# Antibody Fv designs against an SH3 domain-binding glutamic acid-rich-like protein

The target is an SH3 domain-binding glutamic acid-rich-like protein from Sedentaria, and the sequence used here may be one domain of it. The binding site is a largely helical surface bordered by loops. The binder is an antibody Fv, made of a heavy and a light variable domain.

Target sequence: MVIKVYVSLVSGNVLMKVKQEHIRRILDVKKIPYEEIDLASPMCKEEKKFMQEKLKMAEEDLPALPPQIFKDKEHRGDYDGFFHALEAEELYSYLDIDVPKHEVEYIRKLESHRA

Starting Fv: VH: EVQLVQSGAEVKKPGASVKVSCKASGYEFRFGFMYWVRQAPGQGLEWIGEILIDSRFTNFNEKFKSRATLTVDTSTSTAYLELSSLRSEDTAVYYCARGYGMKYWGQGTLVTVSS VL: DIQMTQSPSSLSASVGDRVTITCKASQNIRNKLAWFQQKPGKAPKGLIYSANKLQSGVPSRFSGSGSGTDFTLTISSLQPEDFATYYCQQYGSDTRTFGQGTKVEIK

Structure prediction before any mutation:
């Protein structure tokens, strides 16, 4: 089980950097293990090829932009999908990972308030 | 329960500044954007800008960029919009909003600019 | 900037009618479109995000469709509480742009 975040660390796009850093901060705070794949790195040729092939098969008119989130080989979404899942309190299902043990009690409290 | 409570109505003269507050509760204040939107009487909605709470990154509608300032105070879970060099066309209800798809809205703050 | 054009600007309808409202973007915004409802004197309320996903608590008679540049909000059977002004909003770029609004009035 590996969350991979495909990023571009040499981009001049300020908003892209802000979004990438926001994902990193949230994953760190929630103690979700992940790998960051820098698409600008020559050491990441296979990861770049994989991402490009997977996202072109999604039939989009525009190229996919970093950041892009995968669980293993399955595309989970972009920054907007991540942010929407975070705000909806559905991040763990969005990433297709188990709820960490340190958050189980918090989730139970949320579920009791929904009744 | 998420609530956004805004400061009261303001009456200002042209050339003055106004600062509208938006106090959030029932939501993790640090993670996510606070959005600001206004609506002139009888008119539609106009996005002013947004601030990413934890990094203080701001992004603005170009129309307001030179006159608007967005700030936050995390100790009080309060966001602020300051609009300077007011004109009569700035008369509007100003809203703060949060959440994915701007799910949560404040009650609005009427700012009237008259000579 | 991406401009958003709503059609129609207003419409009259009866309870039970099927209502459709369209929104056109000046460039491709993928599925990055939201719909809002606003009643007089009230703050807007989010209805739909990502073009076709309902916000929690929104009745199933509301639906959204489209991608790219052409989007539609549909109310399958208009209810008395649905008389309001509806706005689309794009968030497919660095900025957010609302459409001009569509007022749905009782006939």
């Amino acid at each position: 089980m590996v969350i991979k975040v495909y990023v571009s660390l040499v981009s001049g796009n300020v908003l892209m950097k802000v979004k990438q850093e926001h994902i990193r901060r949230i994953l760190d705070v929630k103690k979700i293990p992940y790998e960051e794949i820098d698409l600008a790195s020559p050491m990441c040729k296979e990861e770049k090829k994989f991402m490009q092939e997977k996202l072109k098969m999604a039939e989009e008119d525009l190229p996919a932009l970093p950041p892009q989130i995968f669980k293993d080989k399955e595309h989970r979404g972009d920054y907007d999908g991540f942010f929407h899942a975070l705000e909806a309190e559905e991040l763990y299902s969005y990433l297709d990972i188990d709820v960490p043990k340190h958050e189980v009690e918090y989730i139970r409290k949320l579920e009791s308030h929904r009744a | 329960e998420v609530q956004l409570v805004q400061s009261g109505a303001e009456v200002k003269k042209p050339g003055a500044s106004v600062k509208v507050s938006c106090k959030a509760s029932g939501y993790e204040f640090r993670f996510g954007f606070m959005y600001w939107v206004r609506q002139a009487p009888g008119q539609g909605l106009e996005w002013i800008g947004e601030i990413l709470i934890d990094s203080r990154f701001t992004n603005f509608n170009e129309k307001f960029k030179s006159r608007a300032t967005l700030t936050v105070d995390t100790s009080t879970s309060t966001a602020y919009l300051e609009l300077s060099s007011l004109r009569s066309e700035d008369t509007a209800v100003y809203y703060c909003a949060r959440g994915y798809g701007m799910k949560y809205w404040g009650q609005g703050t009427l700012v009237t600019v008259s000579s | 900037d991406i401009q958003m054009t709503q059609s129609p600007s207003s419409l009259s309808a009866s309870v039970g009618d099927r209502v459709t409202i369209t929104c056109k973007a000046s460039q491709n915004i993928r599925n990055k479109l939201a719909w809002f409802q606003q009643k007089p004197g009230k703050a807007p309320k989010g209805l739909i995000y990502s073009a076709n996903k309902l916000q929690s608590g929104v009745p199933s008679r509301f639906s959204g469709s489209g991608s790219g540049t052409d989007f539609t909000l549909t109310i399958s059977s208009l209810q008395p509480e649905d008389f309001a002004t509806y706005y689309c909003q794009q968030y497919g770029s660095d900025t957010r742009t609302f459409g001009q609004g569509t007022k749905v009035e009782i006939k």

Antibody residues carry the prefix H: for the heavy chain or L: for the light chain, and are numbered sequentially along each chain. Residues without a prefix belong to the target.

One helical stretch of the site presents Val14, Leu15, Val18, His22, Arg25, Ile26 and Val29. Another presents Tyr79, Asp80, Phe83, His84 and Glu87, just after Asp78. A partly acidic loop runs from Glu60 to Pro63. At the start, the heavy chain covers the first stretch, the light chain reaches Leu15, the loop and Asp80, and both meet His84.

Every structure and verdict here comes from computation, and no affinity has been measured. Each design adds a pair of swaps to the best design so far, called the reference, which is initially the starting Fv.

## H:Tyr100→Arg and L:Asp94→Glu

These swaps are predicted to weaken binding severely. In the reference, H:Tyr100 in CDR-H3 rests against His84, and L:Asp94 in CDR-L3 lies against Leu15. The new design cannot be placed reliably on the target, so there are no new contacts to compare. Trading a ring for a long, flexible cation may cost the fit at His84, although the longer acid beside Leu15 could also contribute. The starting Fv remains the reference.

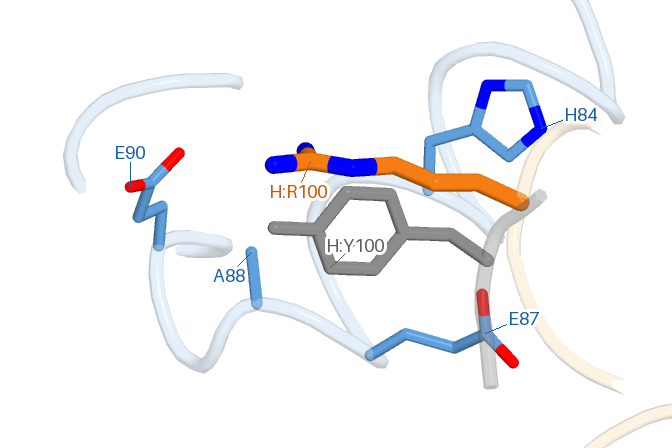
H:Tyr100→Arg near His84, Glu87, Ala88 and Glu90, with the old side chain gray, the new one orange and target residues blue. Dashes in these pictures mark polar contacts in a single prediction; the text goes by what most predictions agree on, which may be fewer bonds.

## H:Tyr100→His and L:Arg30→Tyr

The modelled interface improves with this pair. H:His100 keeps the His84 contact, adds Asp80 and Phe83, and hydrogen bonds to Glu87 through its backbone. In CDR-L1, L:Arg30 touches Leu62 and hydrogen bonds to the Pro63 backbone, whereas L:Tyr30 spreads across Asp61, Leu62 and Pro63. L:Tyr91 also meets Asp80, while L:Asn28 leaves Leu62.

The compact imidazole seems to fit the helix more closely, and tyrosine offers the loop a broad, flat face. Either could account for the gain. Both swaps are carried into the new reference.

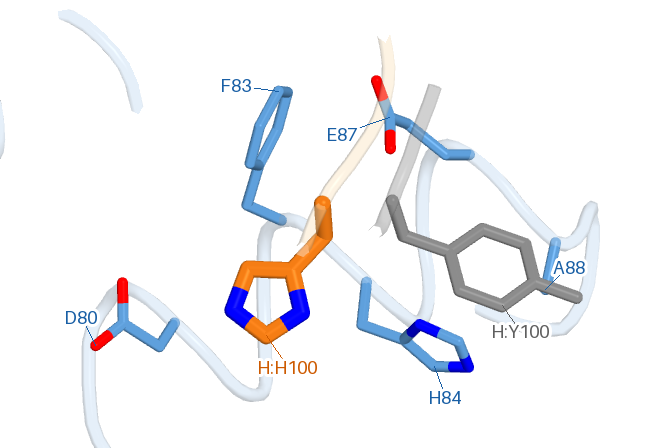
H:Tyr100→His with Asp80, Phe83, His84, Glu87 and Ala88.

## H:Phe33→Pro and H:Phe57→Asp

This design is predicted to bind far worse. In the reference, H:Phe33 in CDR-H1 contacts Tyr79, and H:Phe57 in CDR-H2 covers Val14, Leu15 and Val18. Without these rings, no dependable binding arrangement emerges. Aspartate is a poor partner for a nonpolar patch because burying its charge is costly, and proline may distort the CDR-H1 backbone. Neither swap is kept.

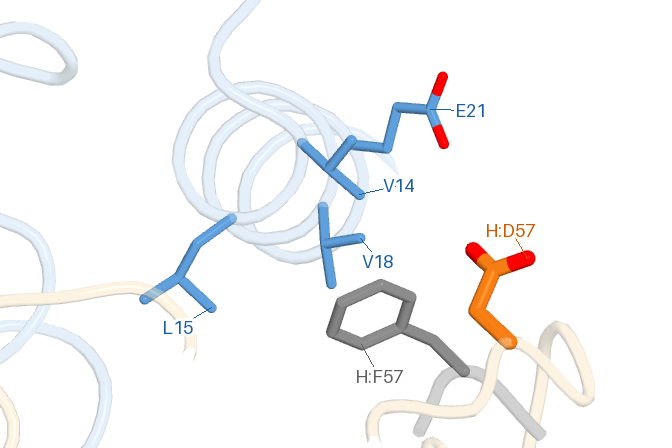
H:Phe57→Asp beside Val14, Leu15, Val18 and Glu21.

## H:Phe57→Leu and L:Gln55→Leu

Together these swaps are predicted to destabilize the complex. The Fv shifts on the target, and H:Leu57 lies against Glu21 instead of Val14, Leu15 and Val18. In CDR-L2, L:Gln55 only grazes His84, and leucine there finds no lasting partner.

H:Phe33 moves from Tyr79 to Val18, H:Asn59 reaches Val14, and H:His100 gains a hydrogen bond with Asp80. However, L:Tyr30 loses Leu62 and L:Lys32 loses its packing with Asp80. The loss of the patch suggests that H:57 needs a broad ring as well as nonpolar character. The reference stands.

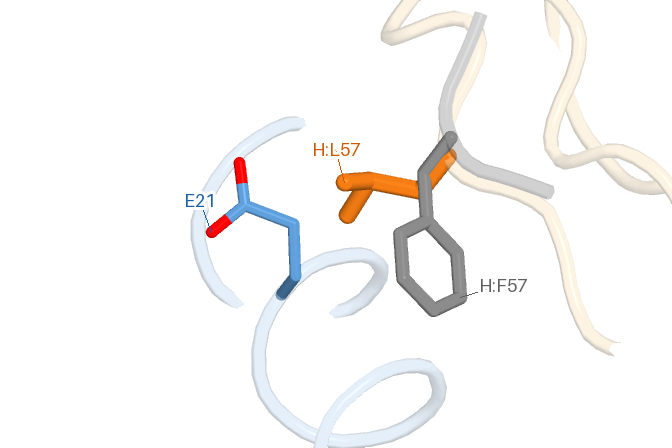
H:Phe57→Leu near Glu21, with the old binder overlaid on the new pose.

## H:Phe33→Leu and L:Asn31→Met

Here the modelled interface deteriorates. H:Leu33 contacts Phe83, where phenylalanine reaches Tyr79. L:Asn31 in CDR-L1 shares a backbone-to-backbone hydrogen bond with Asp61, but L:Met31 has no consistent contact. A new bond from the H:Gly99 backbone to Glu87 does not compensate.

Methionine has the same backbone groups as asparagine, so the lost bond suggests that the side chain helps position the loop. Leucine's shorter reach may matter too. Both swaps are dropped.

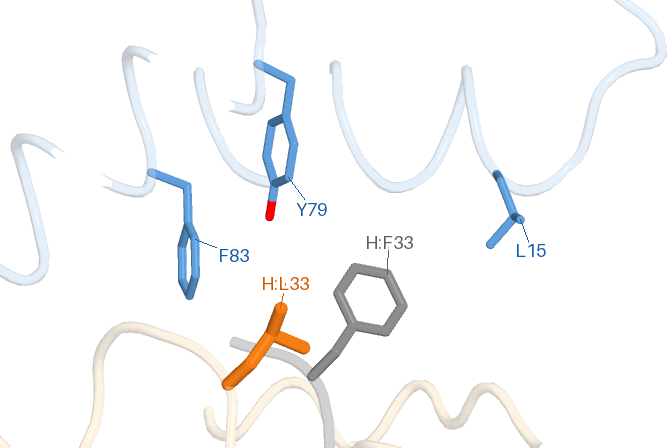
H:Phe33→Leu among Leu15, Tyr79 and Phe83.

## H:Gly32→Ser and L:Tyr91→Phe

This pair is predicted to strengthen binding. H:Gly32 in CDR-H1 only brushes His22 and Phe83, while H:Ser32 settles against Phe83. L:Phe91 in CDR-L3 keeps the Asp80 contact made by tyrosine. Elsewhere, the H:Phe31 backbone gains a hydrogen bond to His22 and framework residue L:Ser67 gains one to Asp61, although H:Phe33 leaves Tyr79.

Serine may fill a small gap and steady a loop that glycine leaves flexible. The contacts change more there than at L:91, but the effects are not separated. This design becomes the reference.

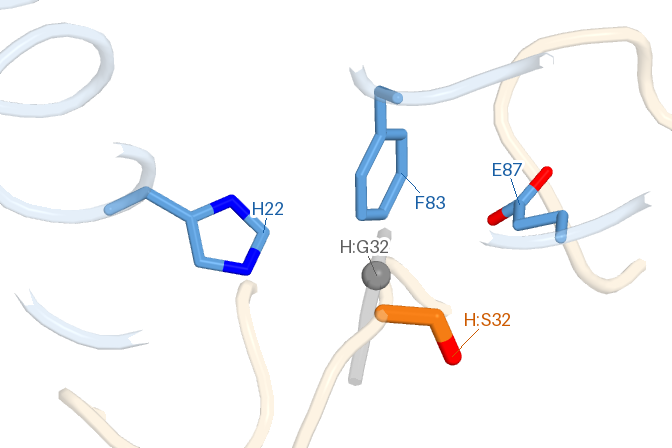
H:Gly32→Ser with His22, Phe83 and Glu87.

## H:Leu52→Met and L:Asn31→His

The combination is predicted to impair binding. H:Met52 in CDR-H2 retains leucine's contact with His22 and adds Val18. L:Asn31 hydrogen bonds to Glu60 and the Asp61 backbone and nestles against Asp61, whereas L:His31 merely leans on Glu60. L:Ser67 also loses Asp61, and L:Lys32 no longer packs against Asp80.

The losses cluster on the light chain, suggesting that the small amide suits the acidic loop better than a bulkier ring. The reference is unchanged.

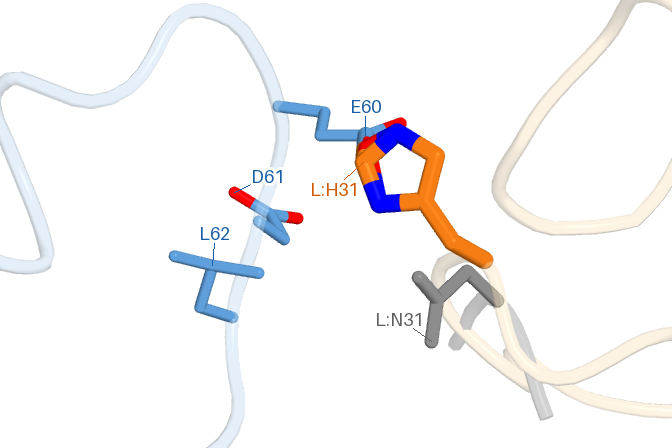
L:Asn31→His beside Glu60, Asp61 and Leu62.

## H:Phe33→Lys and L:Tyr30→Gly

The resulting Fv is predicted to bind worse. H:Lys33 still contacts Phe83, as phenylalanine now does, but brings a charge to an aromatic surface. L:Gly30 gives up tyrosine's coverage of Asp61, Leu62 and Pro63, leaving a faint contact with Leu62.

The L:Asn31 backbone bond to Asp61, the L:Lys32 contact with Pro63 and the L:Lys53 salt bridge to Glu60 also disappear. The tyrosine may therefore help seat neighboring residues on the target loop. Neither swap goes forward.

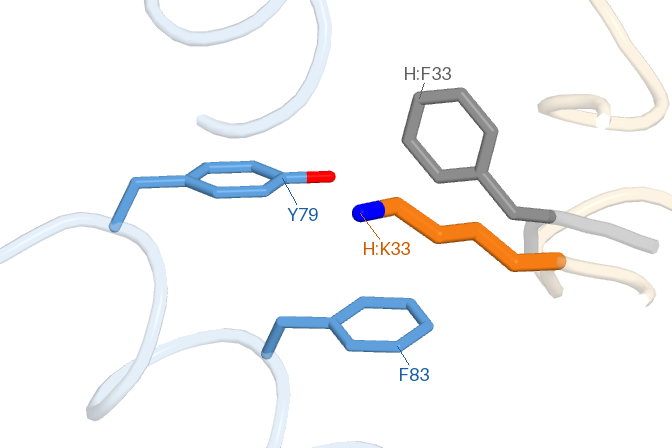
H:Phe33→Lys next to Tyr79 and Phe83.

## H:Phe33→Met and L:Phe91→Asn

Predicted binding is essentially unchanged. H:Met33 preserves the Phe83 contact, plausibly because its long, flexible, nonpolar side chain can adapt to the ring. L:Asn91 hardly reaches Asp80, which phenylalanine contacts, while H:Arg98 in CDR-H3 gains a salt bridge to Glu87. Either the ring at L:91 contributes little or its loss is offset. The reference stays.

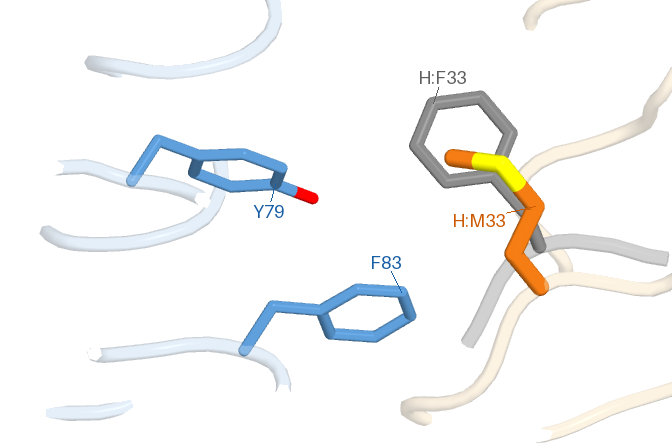
H:Phe33→Met next to Tyr79 and Phe83.

## H:Phe33→Trp and L:Phe91→Tyr

These swaps are predicted to stabilize the complex. H:Trp33 keeps Phe83, extends to Val18 and hydrogen bonds to Tyr79. L:Tyr91, the starting residue restored, contacts Asp80 just as phenylalanine does. The salt bridge from H:Arg98 to Glu87 appears here as well.

The indole is large enough to span both helical stretches and carries an NH group that phenylalanine lacks. This makes it the likelier source of the gain, although it is not tested alone. Both swaps enter the reference.

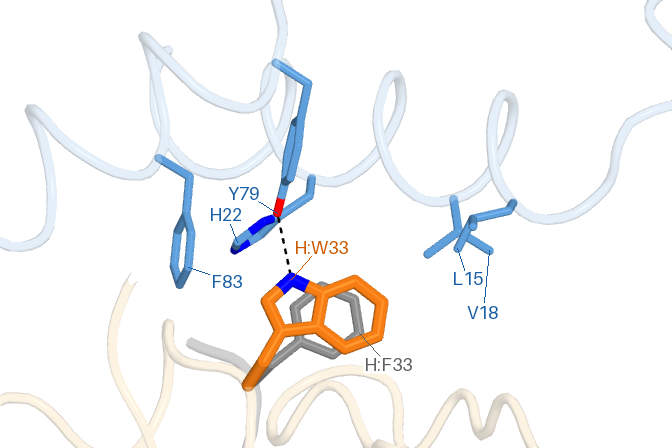
H:Phe33→Trp among Leu15, Val18, His22, Tyr79 and Phe83.

## H:Leu52→Phe and H:Asp54→Asn

The modelled interface deteriorates sharply. H:Phe52 keeps His22 and adds Val18, but H:Asn54 in CDR-H2 loses aspartate's salt bridge to Arg25 and finds no stable replacement. H:Phe31 trades Val29 for Arg25, H:Trp33 picks up Leu15, and H:Ser32 loses the hydrogen bond it makes to Glu87 in the reference.

Asparagine has nearly the shape of aspartate, which points to the missing charge as a cause. The larger ring at H:52 may also displace CDR-H1. The pair is discarded.

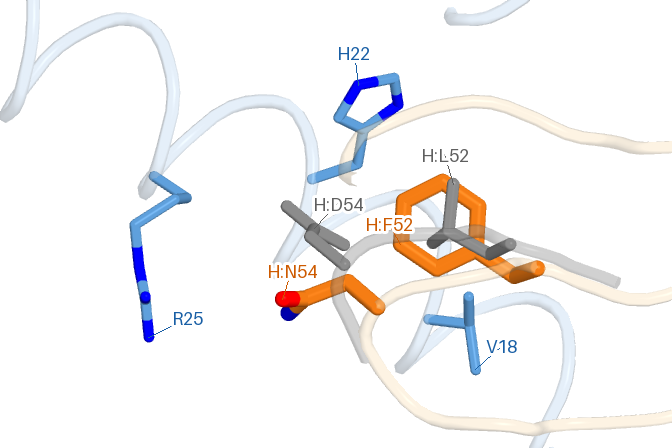
H:Leu52→Phe and H:Asp54→Asn with Val18, His22 and Arg25.

## H:Trp33→Asn and L:Asn31→Glu

A large loss of binding is predicted for this design. H:Asn33 gives up Val18, Phe83 and the Tyr79 hydrogen bond, and only skims Glu87. L:Glu31 loses asparagine's hold on Asp61 and puts a negative charge near Asp78.

The Fv shifts, parting H:Ser32 from Glu87, H:Leu52 from His22 and L:Tyr30 from Asp61. H:His100 makes new contacts with Tyr79 and Asp80, and H:Asp54 presses against Arg25, but these probably cannot offset the vacated space and charge repulsion. The reference is retained.

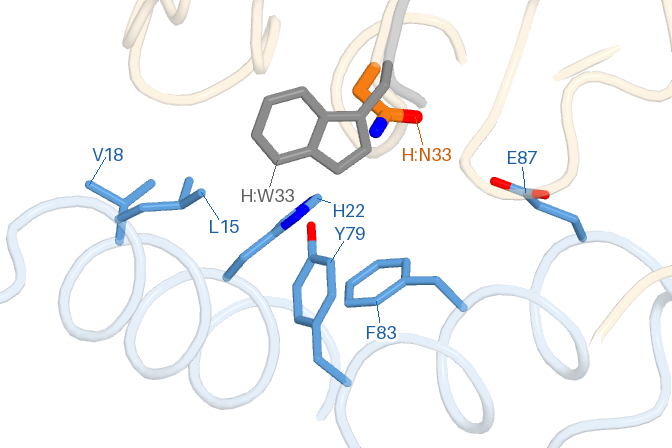
H:Trp33→Asn with Leu15, Val18, His22, Tyr79, Phe83 and Glu87.

## H:Phe31→Leu and L:Tyr30→Trp

The modelled interface holds about level. H:Leu31 in CDR-H1 keeps the backbone hydrogen bond to His22 but loses phenylalanine's contacts with Ile26 and Val29. L:Trp30 covers the same loop residues as tyrosine, Asp61 to Pro63. The lost packing may be peripheral, or the larger indole may make up for it. The reference does not change.

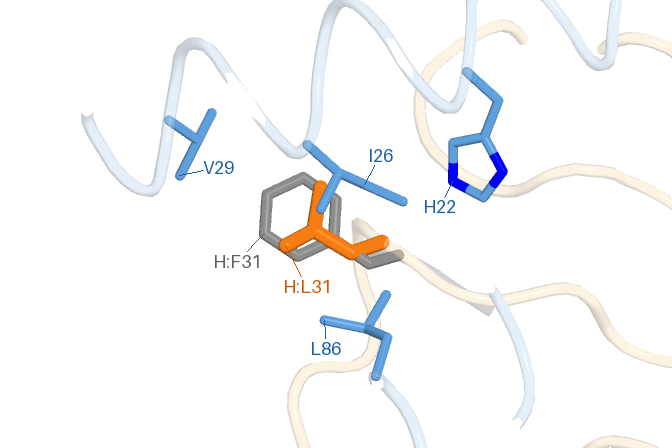
H:Phe31→Leu near His22, Ile26, Val29 and Leu86.

## H:Ser32→Leu and L:Lys32→Leu

This pair is predicted to impair binding greatly. H:Leu32 contacts Phe83 but cannot make serine's hydrogen bond to Glu87. L:Lys32 in CDR-L1 forms salt bridges with Asp78 and Asp80 and lies along Pro63, whereas L:Leu32 keeps only a slight contact with Pro63. L:Asn31 loses its backbone bond to Asp61, though H:His100 gains a hydrogen bond to Asp80.

Both swaps take polar partners away from target carboxylates, and the uncompensated aspartates are probably especially costly. Neither swap is adopted.

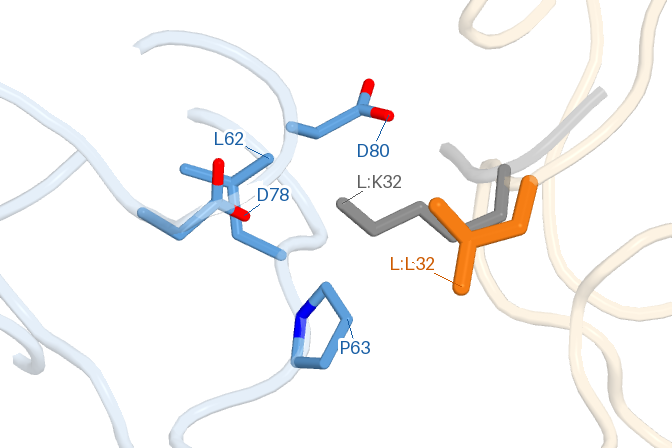
L:Lys32→Leu with Leu62, Pro63, Asp78 and Asp80.

## L:Tyr49→Arg and L:Ser50→Thr

These swaps leave predicted binding about the same. At framework position L:49, arginine both contacts His84 and hydrogen bonds to it, as tyrosine does, perhaps because each ends in a flat, hydrogen-bonding group. L:Ser50 in CDR-L2 scarcely meets Glu60, and threonine has no regular partner. L:Tyr30 loses Asp61 and Leu62 without an evident penalty, which the contacts do not explain. The reference stands.

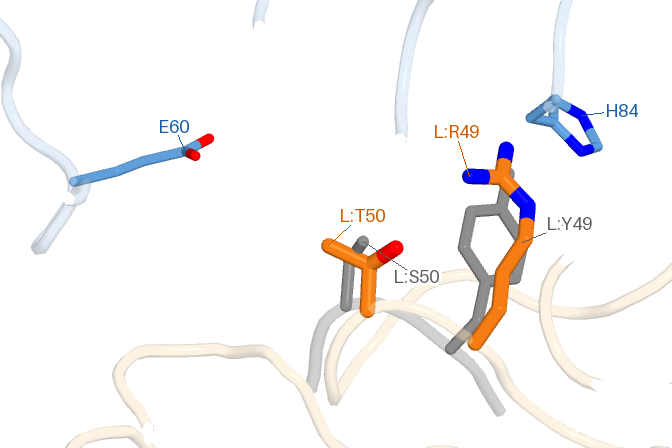
L:Tyr49→Arg and L:Ser50→Thr with Glu60 and His84.

## H:Ser32→Asp and L:Asp94→Asn

Binding is predicted to weaken with these swaps. H:Asp32 touches Phe83 but replaces the hydrogen bond to Glu87 with a likely repulsion between carboxylates. L:Asn94 sits only loosely near Asn13 and Leu15, where aspartate rests on Leu15.

H:Trp33 gains Leu15 and L:Tyr30 gains Leu65, but both L:Tyr30 and L:Asn31 release Asp61. The charge mismatch is the most evident chemical problem, though the light-chain losses may contribute. Both swaps are set aside.

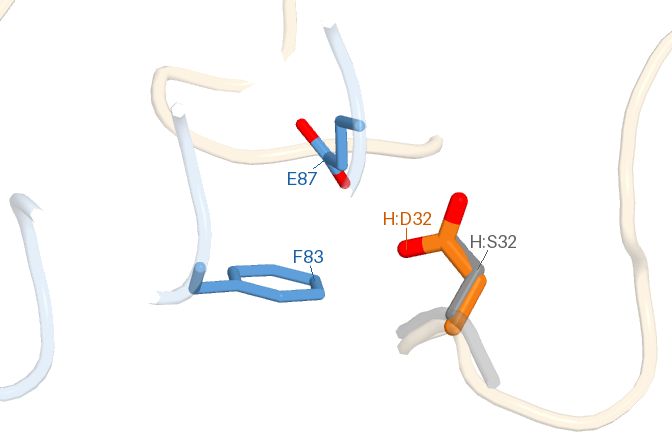
H:Ser32→Asp beside Phe83 and Glu87.

## H:Arg30→Thr and H:Phe31→Tyr

No appreciable change in binding is predicted. H:Arg30 in CDR-H1 has only a glancing contact with Val29, so threonine loses little by having none. H:Tyr31 reproduces phenylalanine's contacts with Ile26 and Val29 and its backbone bond to His22. This edge of the interface appears tolerant, and the reference is kept.

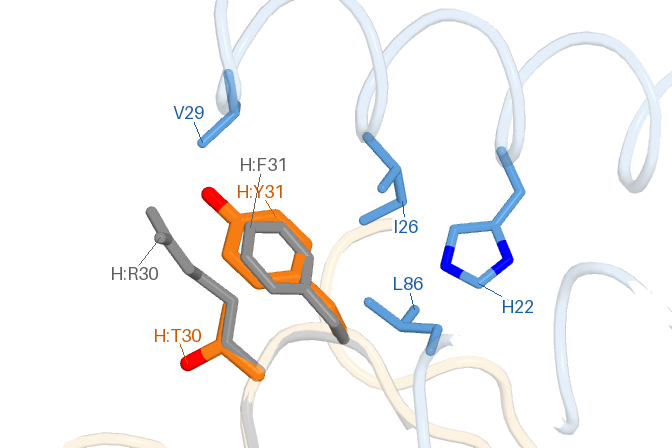
H:Phe31→Tyr and H:Arg30→Thr near His22, Ile26, Val29 and Leu86.

## H:His100→Ile and L:Tyr30→Phe

The swaps are predicted to destabilize the complex. H:Ile100 keeps Asp80 and His84 and makes a backbone bond to Glu87, but loses histidine's contact with Phe83. L:Phe30 retains only Pro63, giving up Asp61 and Leu62. L:Asn31 loses its packing with Asp61, L:Lys32 loses Pro63, and the L:Lys53 salt bridge to Glu60 breaks.

Both swaps remove polar groups beside acidic surfaces, and branched isoleucine may fit less well than a flat ring. Their shares of the loss are unknown, and neither is kept.

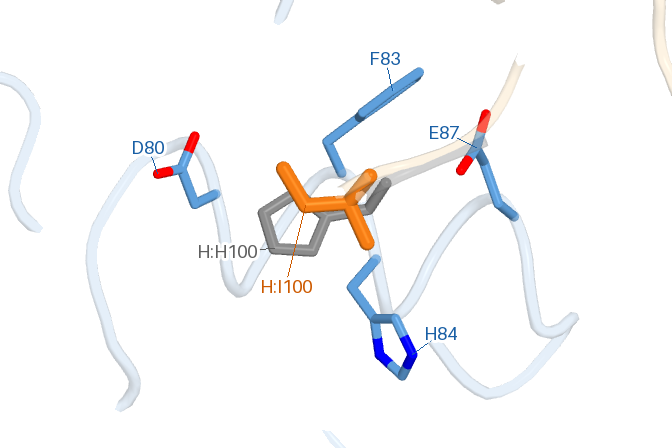
H:His100→Ile with Asp80, Phe83, His84 and Glu87.

## The final design

The best design is the reference established by H:Phe33→Trp and L:Phe91→Tyr. It differs from the start by H:Gly32→Ser, H:Phe33→Trp, H:Tyr100→His and L:Arg30→Tyr. It is predicted to bind far better than the starting Fv, and its interface is modelled with confidence.

Final Fv: VH: EVQLVQSGAEVKKPGASVKVSCKASGYEFRFSWMYWVRQAPGQGLEWIGEILIDSRFTNFNEKFKSRATLTVDTSTSTAYLELSSLRSEDTAVYYCARGHGMKYWGQGTLVTVSS VL: DIQMTQSPSSLSASVGDRVTITCKASQNIYNKLAWFQQKPGKAPKGLIYSANKLQSGVPSRFSGSGSGTDFTLTISSLQPEDFATYYCQQYGSDTRTFGQGTKVEIK

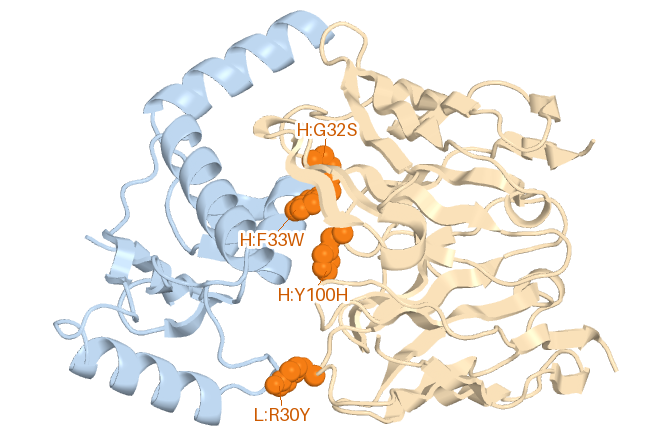
The whole final complex, with the target pale blue, the binder pale orange and side chains that differ from the start as orange spheres.

## What this target wants from a binder

Because the swaps come in pairs, preferences at single positions are inferences. On the helices, the predictions favor well-fitted rings: H:Trp33 spanning Val18, Tyr79 and Phe83, H:Phe57 over Val14, Leu15 and Val18, and compact H:His100 against Asp80, Phe83 and His84.

Around them, the predictions favor complementary polar groups. H:Asp54 pairs with Arg25, and L:Lys32 with Asp78 and Asp80. Small H:Ser32 and charged H:Arg98 meet Glu87. The Glu60 to Pro63 loop suits tyrosine or tryptophan at L:30 and asparagine at L:31, supported by L:Lys53 and L:Ser67. Positions H:30, H:31, L:49, L:50 and L:91 appear more forgiving.

The predictions disfavor acids at H:32 and L:31, loss of charge at H:54 or L:32, and small or charged residues at H:33 and H:57. Designs that enlarge H:Leu52 or replace L:Asp94 also fare worse, though their companion swaps may be responsible. Added nonpolar contact is not predicted to pay when it comes with the loss of the salt bridges and hydrogen bonds around it.